# Design review: a nanobody against an archaeal archease

The target is an archease domain-containing protein from Archaea. The site in question is a largely acidic surface, formed by a helix and neighbouring strands and loops, with a few aromatic side chains among the charges. The binder is a nanobody (VHH) of 119 residues.

Target sequence: MSYEILEHPADEKFRTEGETIEKAFSDAVEAFSEIVGGEGGMYHHDIEVESEGYEPLLFDFLDELIFLQDTEGVVVSSAEELEIEDTDEGHRLTAKIVVDNISDEMALLDIKAPTYSEMKVDHEDGKWVLQAVLDI

Starting nanobody: DVQLVESGGGLVQAGGSLRLSCAASGFTISDYNTYWGRQAPGKGREWVSGIAAGDGSTAYASSVKGRFTISRDNAKNTLYLQMNNLKPEDTALYYCAKRSPRGIARYYWGQGTQVTVSS

Co-folded model of the target and the binder:
Amino acid sequence: MSYEILEHPADEKFRTEGETIEKAFSDAVEAFSEIVGGEGGMYHHDIEVESEGYEPLLFDFLDELIFLQDTEGVVVSSAEELEIEDTDEGHRLTAKIVVDNISDEMALLDIKAPTYSEMKVDHEDGKWVLQAVLDI
Amino acid sequence: DVQLVESGGGLVQAGGSLRLSCAASGFTISDYNTYWGRQAPGKGREWVSGIAAGDGSTAYASSVKGRFTISRDNAKNTLYLQMNNLKPEDTALYYCAKRSPRGIARYYWGQGTQVTVSS
């Protein structure tokens, strides 16, 4: 597991590293979950996201996690079977998002949206690095 | 009807600058993630820069970072790309795009404006 929650003056920020882009994206889900306050999970939702670049893919993926929480009344904990496929038009991400139902005992942080602020999707020193800021 | 009309392309020498415009109609530009992409001859499409709906934050592909600036004018419903220090490898058809919200990737594209950078 390769992620770190970073300090940010007004919002929440994370960074992940991975030997593959898929690992870095998968770890971003765990970072997202730690920011929200999620723990473990009972079941999953399948998701699919497609974008023309890795930066919009990361944005759209994080936005899909927020949407899933809002519409299904769940909290995200992790991703399984996350795959990113190159397509003629860009990239397609599929994953199983492990969730649990929200309960009154949970102390959860509400995330409004992802942002492009300080976003990073780079391949450095043999590793993929992802970084994003979430608007709370 | 959603329409995106790009303009401002042309022939420019290396090191020069151009400003592209994308006039949007049929939707409010600040309500959607919008972006510039480009397609060089014989190559696939490349995402260049995007601007987020909500907070208007921006991001850039590594090949243009520090040289290109995306912006929008909400009163004119227009997206811009300021391109400085242009290089021959920036030669491409430039188009603007709008992402539909939520889940299903639906992109609306303009027809593009040609940028040709001579050495």
């Amino acid at each position: 597991m390769s992620y770190e929650i970073l300090e940010h003056p007004a919002d929440e920020k994370f960074r992940t590293e991975g030997e593959t882009i898929e690992k870095a994206f998968s770890d971003a889900v765990e970072a997202f979950s730690e920011i929200v306050g999620g723990e473990g999970g009972m079941y999953h939702h399948d998701i699919e996201v497609e974008s023309e670049g890795y930066e919009p893919l990361l944005f759209d993926f994080l936005d899909e996690l927020i949407f899933l929480q809002d519409t299904e009344g769940v909290v995200v904990s992790s991703a399984e079977e996350l795959e990113i496929e190159d397509t003629d038009e860009g990239h397609r991400l599929t994953a199983k998002i492990v969730v649990d139902n929200i309960s009154d005992e949970m102390a959860l942080l509400d995330i409004k949206a992802p942002t492009y602020s300080e976003m990073k999707v780079d391949h450095e020193d043999g590793k993929w690095v992802l970084q994003a800021v979430l608007d709370i | 009807d959603v329409q995106l009309v790009e303009s401002g392309g042309g022939l420019v020498q290396a090191g020069g600058s151009l400003r592209l415009s994308c006039a949007a109609s049929g939707f409010t530009i600040s309500d959607y993630n919008t972006y510039w992409g480009r397609q060089a001859p014989g190559k696939g499409r490349e995402w260049v820069s995007g601007i987020a709906a909500g907070d208007g934050s921006t991001a850039y592909a590594s090949s243009v970072k520090g040289r290109f600036t995306i912006s929008r004018d909400n009163a004119k419903n227009t997206l811009y790309l300021q391109m400085n220090n242009l290089k021959p490898e920036d030669t491409a058809l430039y188009y603007c795009a709008k992402r539909s919200p939520r889940g299903i990737a639906r992109y609306y594209w303009g027809q593009g404006t040609q940028v040709t950078v001579s050495s």

Every structure and effect reported here comes from computation, not measurement. Residues are numbered sequentially along each chain, not by an antibody scheme. Each round makes one mutation in the template, the best design so far.

In the starting model, the nanobody's CDR3 meets the target helix, with Arg99 and Arg102 forming salt bridges to target Asp60 and Asp63 respectively. CDR2 lies against the target loop around Tyr116. The nanobody's framework also takes part: Arg45 pairs with target Glu52 and Glu89, and Trp47 rests on target Glu52, Glu55 and Pro56.

## Round 1: Gly54→Tyr

The Gly54→Tyr variant is predicted to bind the target about as well as the template. This CDR2 glycine has no steady partner, whereas the tyrosine reaches target Lys112, Ala113 and Asp135, and binder Arg45 settles against target Glu52. The added contact brings no evident benefit, and the template keeps its glycine.

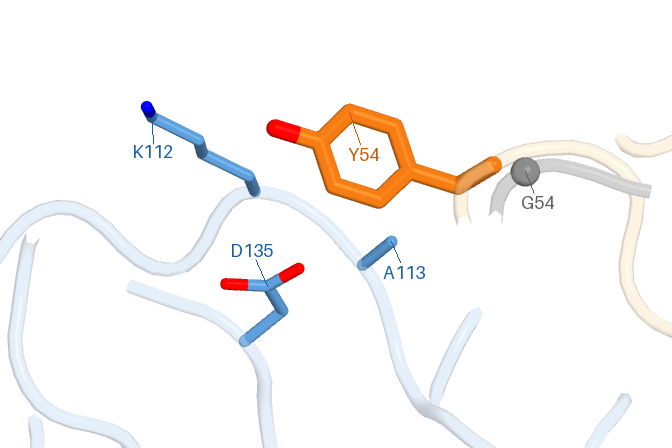
Gly54→Tyr, with the old residue in gray, the new one in orange, and target Lys112, Ala113 and Asp135 in blue. Throughout, dashed lines are the polar contacts of just the one model drawn; the description keeps to bonds found in a majority of the models.

## Round 2: Arg102→Val

For Arg102→Val, predicted affinity falls far below the template's. In CDR3, Arg102 forms a salt bridge with target Asp63, hydrogen bonds to that residue's backbone and lies against target Phe67. With valine, the complex cannot be modelled reliably. A short, branched, uncharged side chain presumably cannot replace these interactions, so arginine stays.

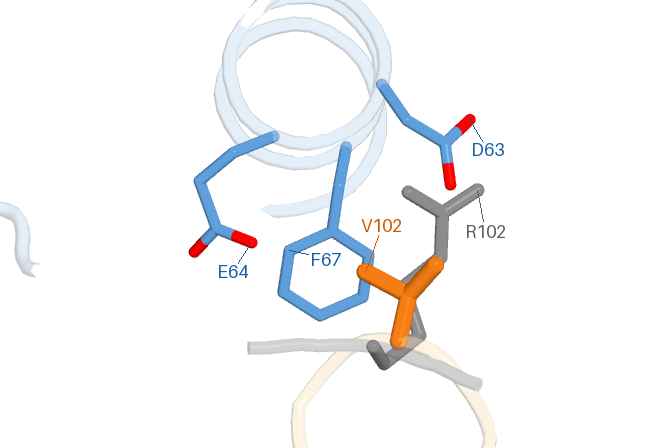
Arg102→Val beside target Asp63, Glu64 and Phe67.

## Round 3: Arg102→Ala

Arg102→Ala is expected to be detrimental to binding relative to the template. Alanine still touches target Phe67 but gives up both bonds to Asp63. Elsewhere, binder Arg99 gains a salt bridge to target Glu64 and binder Tyr107 a hydrogen bond to target Asp60, while binder Tyr35 loses its hydrogen bond to target Glu52 and binder Trp47 leaves target Glu55. The rearrangement apparently does not repay the loss at Asp63, and the mutation is dropped.

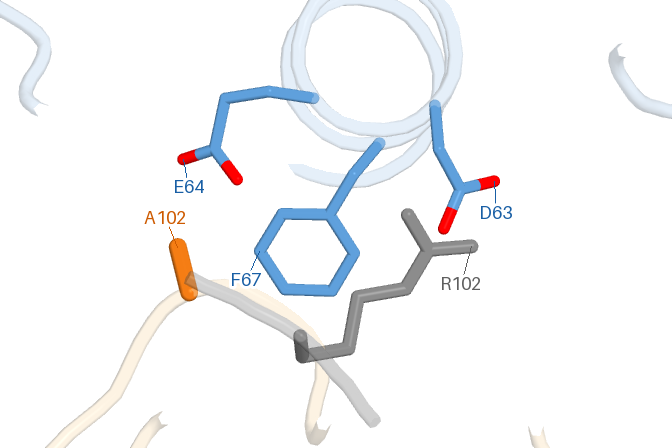
Arg102→Ala with target Asp63, Glu64 and Phe67.

## Round 4: Arg102→Lys

The Arg102→Lys variant is predicted to bind far less tightly than the template. Lysine preserves the positive charge, yet no dependable binding arrangement emerges to replace the one involving target Asp63 and Phe67. Charge alone therefore seems insufficient. Arginine's flat guanidinium group can donate hydrogen bonds in several directions, which may let it hold a side chain and backbone together. The template is unchanged.

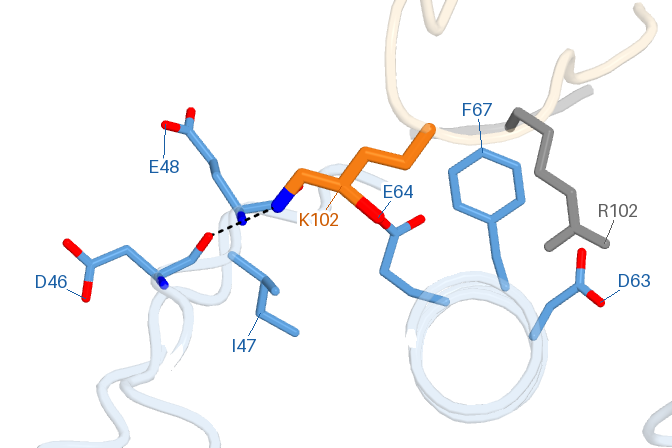
Arg102→Lys with target Asp46, Ile47, Glu48, Asp63, Glu64 and Phe67.

## Round 5: Ala105→Arg

For Ala105→Arg, computed affinity declines steeply from the template. This CDR3 alanine sits against target Glu50, so arginine might seem a natural partner, but the variant's placement on the target is uncertain. There may be too little room for so long a side chain, although no contacts are available to confirm this. Alanine is retained.

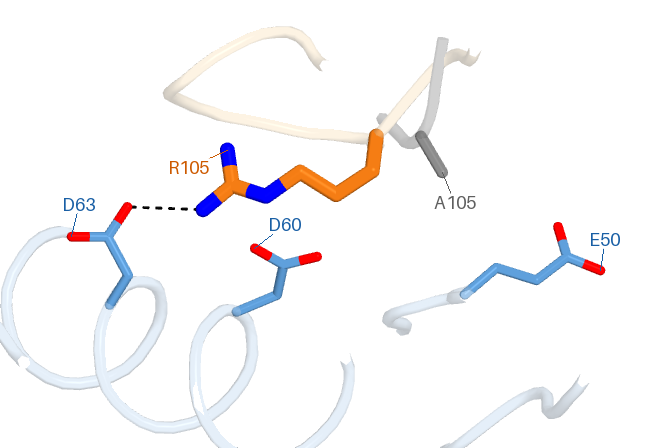
Ala105→Arg with target Glu50, Asp60 and Asp63.

## Round 6: Arg102→Tyr

Arg102→Tyr is modelled as detrimental to binding compared with the template. The ring keeps contact with target Phe67 but makes neither of arginine's bonds to Asp63. As with alanine, binder Arg99 picks up target Glu64, binder Tyr107 bonds to target Asp60, and binder Tyr35 loses its bond to target Glu52. Contact with Phe67 appears to be only part of this position's job, and arginine remains.

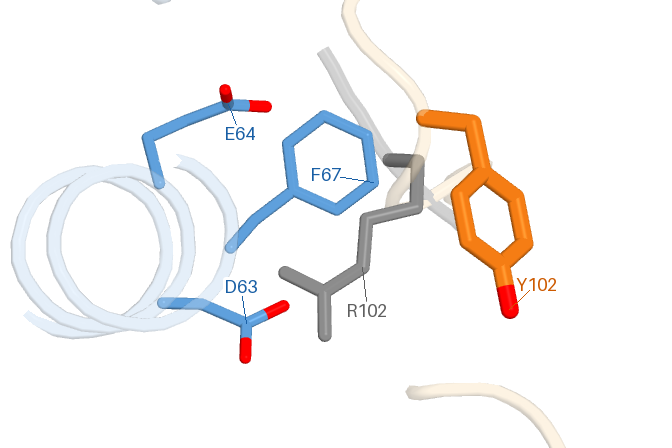
Arg102→Tyr near target Asp63, Glu64 and Phe67.

## Round 7: Asn33→Trp

The Asn33→Trp variant is expected to bind much more weakly than the template. Asn33, in CDR1, rests against target Phe59. Tryptophan could in principle stack with that ring, but the variant finds no convincing fit on the target. The indole is plausibly too bulky for this spot, and it is not carried forward.

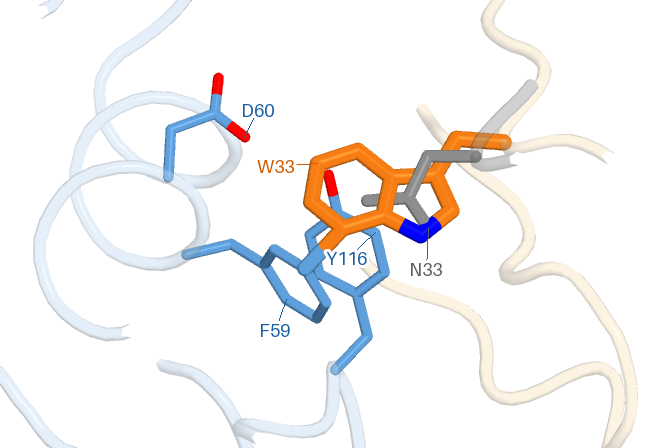
Asn33→Trp with target Phe59, Asp60 and Tyr116.

## Round 8: Asp55→Gly

For Asp55→Gly, predicted affinity drops sharply from the template. Asp55 in CDR2 leans on target Thr115, and without it the complex is poorly defined. Glycine removes the side chain and frees the backbone, either of which could unsettle the loop. Aspartate stays.

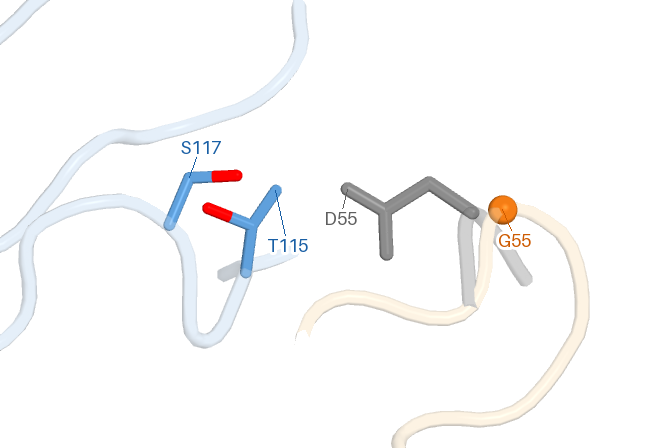
Asp55→Gly, with the variant laid onto the earlier design's pose, beside target Thr115 and Ser117.

## Round 9: Asn33→Asp

Asn33→Asp is predicted to benefit binding relative to the template. Aspartate is nearly the same size as asparagine and keeps the contact with target Phe59. The gains appear elsewhere: binder Arg99 adds a salt bridge to target Asp63, binder Trp47 meets target Tyr116, and binder Arg45 closes against target Glu52. The new charge may help orient nearby binder side chains, though its own contact does not explain the result. Asp33 enters the template.

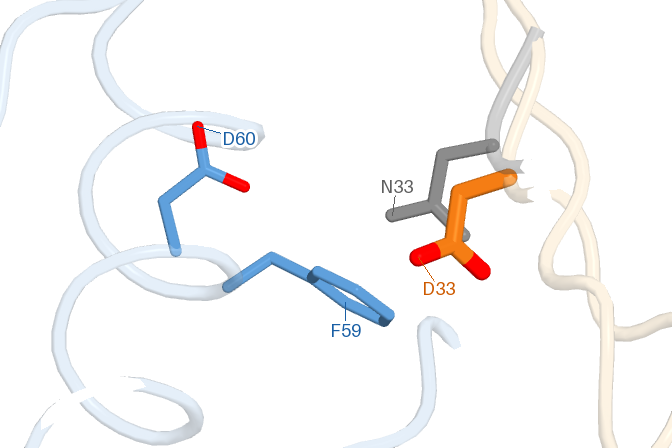
Asn33→Asp beside target Phe59 and Asp60.

## Round 10: Gly54→Tyr with Asp33 in place

The Gly54→Tyr variant is now predicted to bind more tightly than the template. Where glycine has no steady contact, tyrosine lies against target Ala113 and Asp135 and hydrogen bonds to the latter. Binder Arg102 also gains a salt bridge to target Asp70.

The same mutation is neutral in round 1, where the hydrogen bond is absent. The two backgrounds differ only at position 33, so Asp33 may seat the nanobody in a way that lets the hydroxyl find its partner. Tyr54 is carried forward.

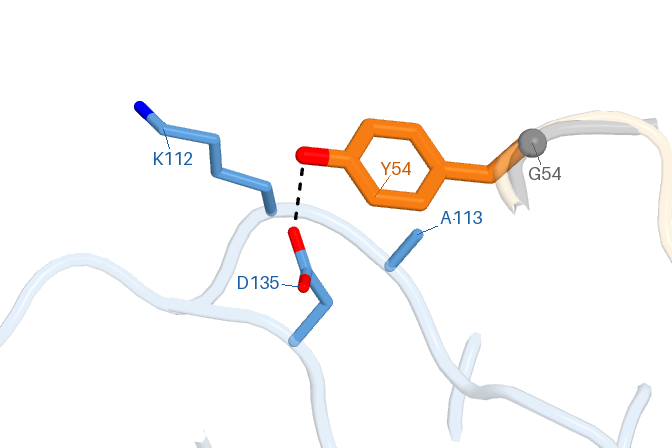
Gly54→Tyr with target Lys112, Ala113 and Asp135.

## Round 11: Ser57→Ile

For Ser57→Ile, computed affinity shows a large decline from the template. Ser57 in CDR2 nestles against target Tyr116 and hydrogen bonds to its backbone. The isoleucine variant yields no trustworthy complex. It has no hydroxyl to offer, and its branched bulk probably crowds the target loop. Serine is kept.

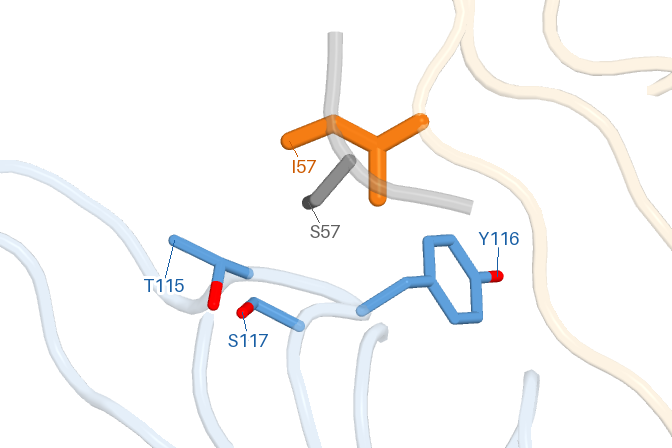
Ser57→Ile beside target Thr115, Tyr116 and Ser117.

## Round 12: Tyr107→Gly

Tyr107→Gly is expected to be beneficial for binding relative to the template. At this stage the CDR3 tyrosine hydrogen bonds to target Asp60, while glycine makes no lasting contact. Binder Asp33 also leaves target Phe59, and target Glu52 loses its hydrogen bond from binder Tyr35 and its packing with binder Arg45.

In exchange, binder Arg99 forms a salt bridge with target Glu52, and binder Arg102 forms one with target Glu64. Removing the ring may let CDR3 settle with its arginines better placed among the acids. Gly107 joins the template.

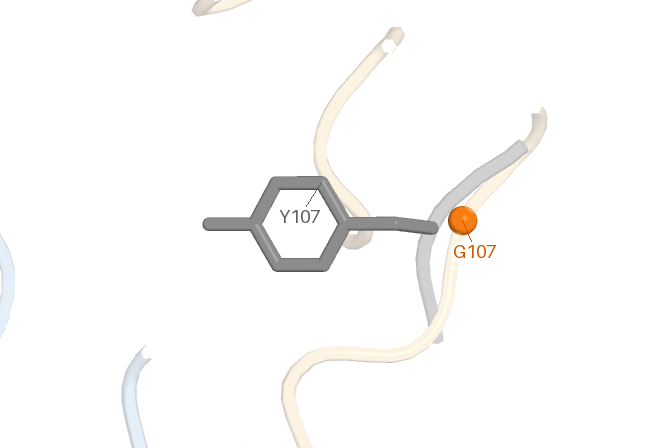
Tyr107→Gly, with the old binder laid onto the new pose and no target residue close enough to be drawn.

## Round 13: Asp55→Ser

The Asp55→Ser variant is modelled to bind far less tightly than the template. Serine does not maintain the contact with target Thr115, and the neighbouring binder Tyr54 loses its hold on target Ala113 and Asp135, hydrogen bond included. Together with the glycine result, this suggests that aspartate supports the shape of CDR2 as well as touching the target. The mutation is discarded.

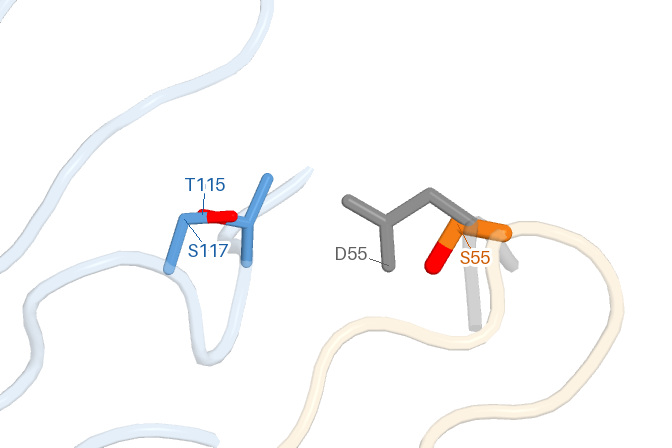
Asp55→Ser with target Thr115 and Ser117.

## Round 14: Ile104→Glu

For Ile104→Glu, predicted affinity improves over the template. The CDR3 isoleucine only grazes target Glu50, and glutamate has no steady target partner, so the contacts do not explain the gain. A polar side chain may simply suit a position facing solvent. Glu104 is adopted.

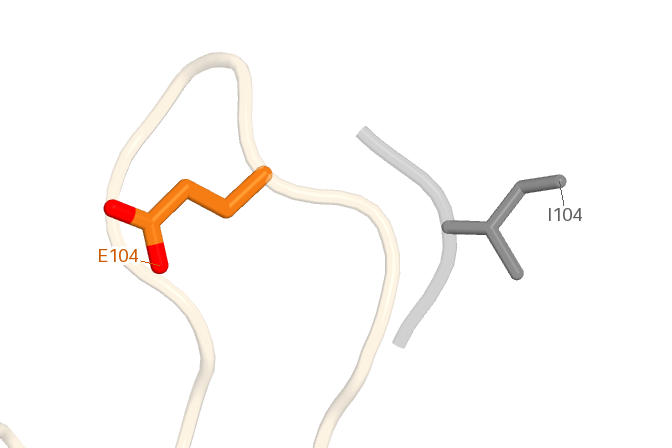
Ile104→Glu, with the old binder laid onto the new pose and no target residue near enough to show.

## Round 15: Tyr54→Asp

Tyr54→Asp is predicted to be detrimental to binding compared with the template. Aspartate only brushes target Ala113 and loses both the packing and the hydrogen bond at target Asp135. It probably lacks the reach, and its charge may be unwelcome near another carboxylate. Tyrosine stays.

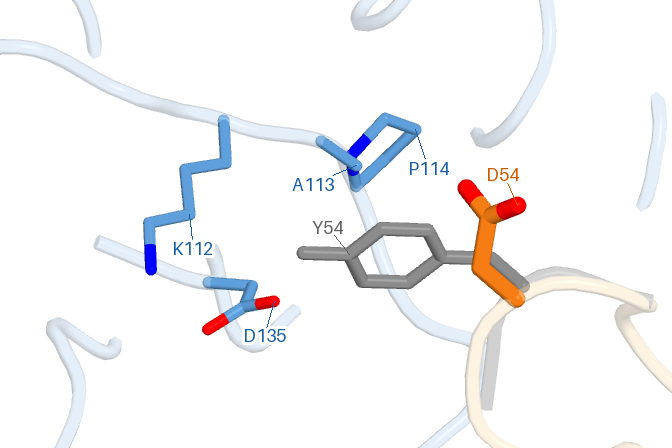
Tyr54→Asp with target Lys112, Ala113, Pro114 and Asp135.

## Round 16: Ile51→Leu

The Ile51→Leu variant is expected to bind about as well as the template. Either side chain at this CDR2 position makes only glancing contact with target Tyr116, so exchanging one hydrophobic isomer for the other seems to matter little. The template keeps isoleucine.

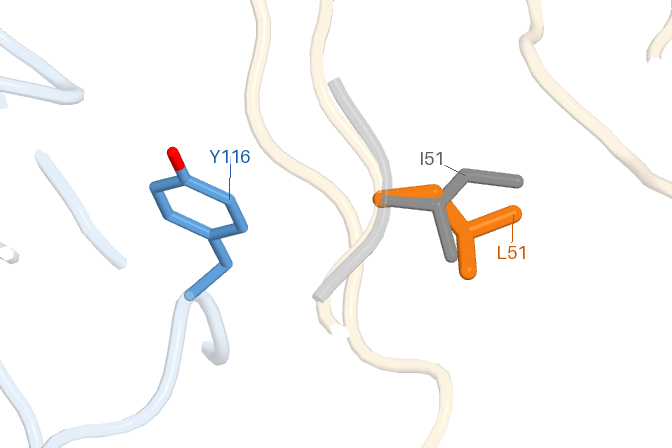
Ile51→Leu beside target Tyr116.

## Round 17: Ser57→Met

For Ser57→Met, computed affinity declines from the template. Methionine lies along target Tyr116 and Ser117 but forfeits serine's hydrogen bond to the Tyr116 backbone, and binder Asp55 parts from target Thr115. As with isoleucine, hydrophobic bulk seems a poor substitute for a small hydroxyl group. Serine remains.

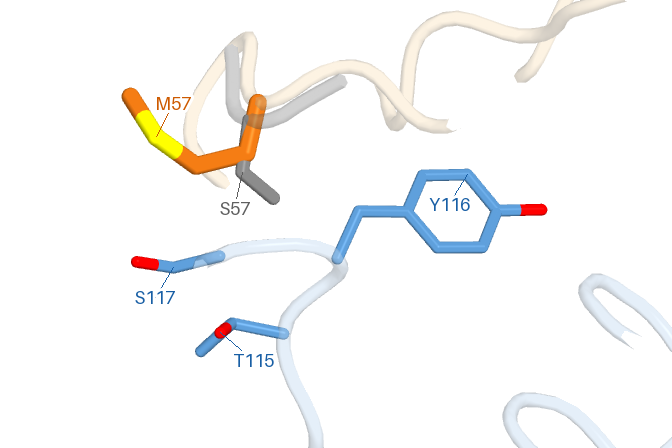
Ser57→Met with target Thr115, Tyr116 and Ser117.

## The resulting design

The best design is the template from round 14, carrying Asn33→Asp, Gly54→Tyr, Ile104→Glu and Tyr107→Gly. It is predicted to bind far better than the starting nanobody, and its interface is modelled with confidence.

Final nanobody: DVQLVESGGGLVQAGGSLRLSCAASGFTISDYDTYWGRQAPGKGREWVSGIAAYDGSTAYASSVKGRFTISRDNAKNTLYLQMNNLKPEDTALYYCAKRSPRGEARGYWGQGTQVTVSS

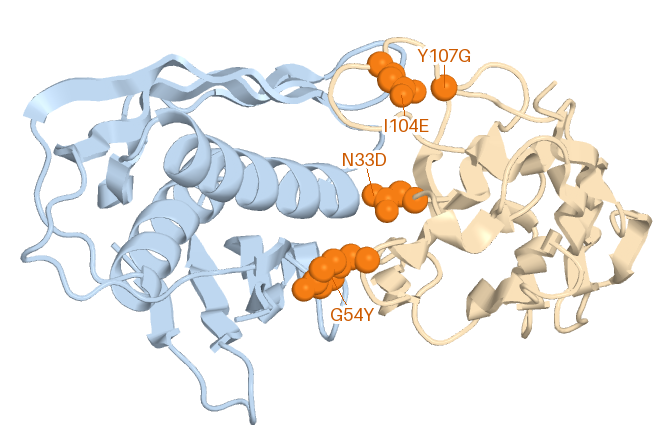
The whole final complex, with the target in pale blue, the binder in pale orange and the side chains that differ from the start as orange spheres.

## What this target wants from a binder

The predictions favor arginines facing the target's acids. Binder Arg102 pairs with target Asp63 and Glu64 while resting on Phe67, and valine, alanine, lysine and tyrosine all fare worse there. Binder Arg99 pairs with target Glu52 and Asp60, and binder Arg45 with target Glu89. The binder's Tyr35, Trp47, Ala52 and Ala59 supply packing around target Glu52, Pro56, Phe59 and Tyr116, though these four, like Arg45 and Arg99, are untested by mutation.

In CDR2, the predictions favor specific polar side chains: tyrosine at 54 to reach target Asp135, aspartate at 55 against target Thr115, and serine at 57 for the backbone of target Tyr116. The benefit of Tyr54 appears only with binder Asp33 present, so a neutral mutation can deserve another try once the template changes. Away from direct contact, glycine at binder position 107 and glutamate at 104 are preferred to the original larger or more hydrophobic residues.

In the binder, the predictions disfavor hydrophobic bulk at 57, tryptophan at 33, glycine or serine at 55, aspartate at 54 and arginine at 105. On this acidic surface, positive charge appears to help only where its shape and placement fit.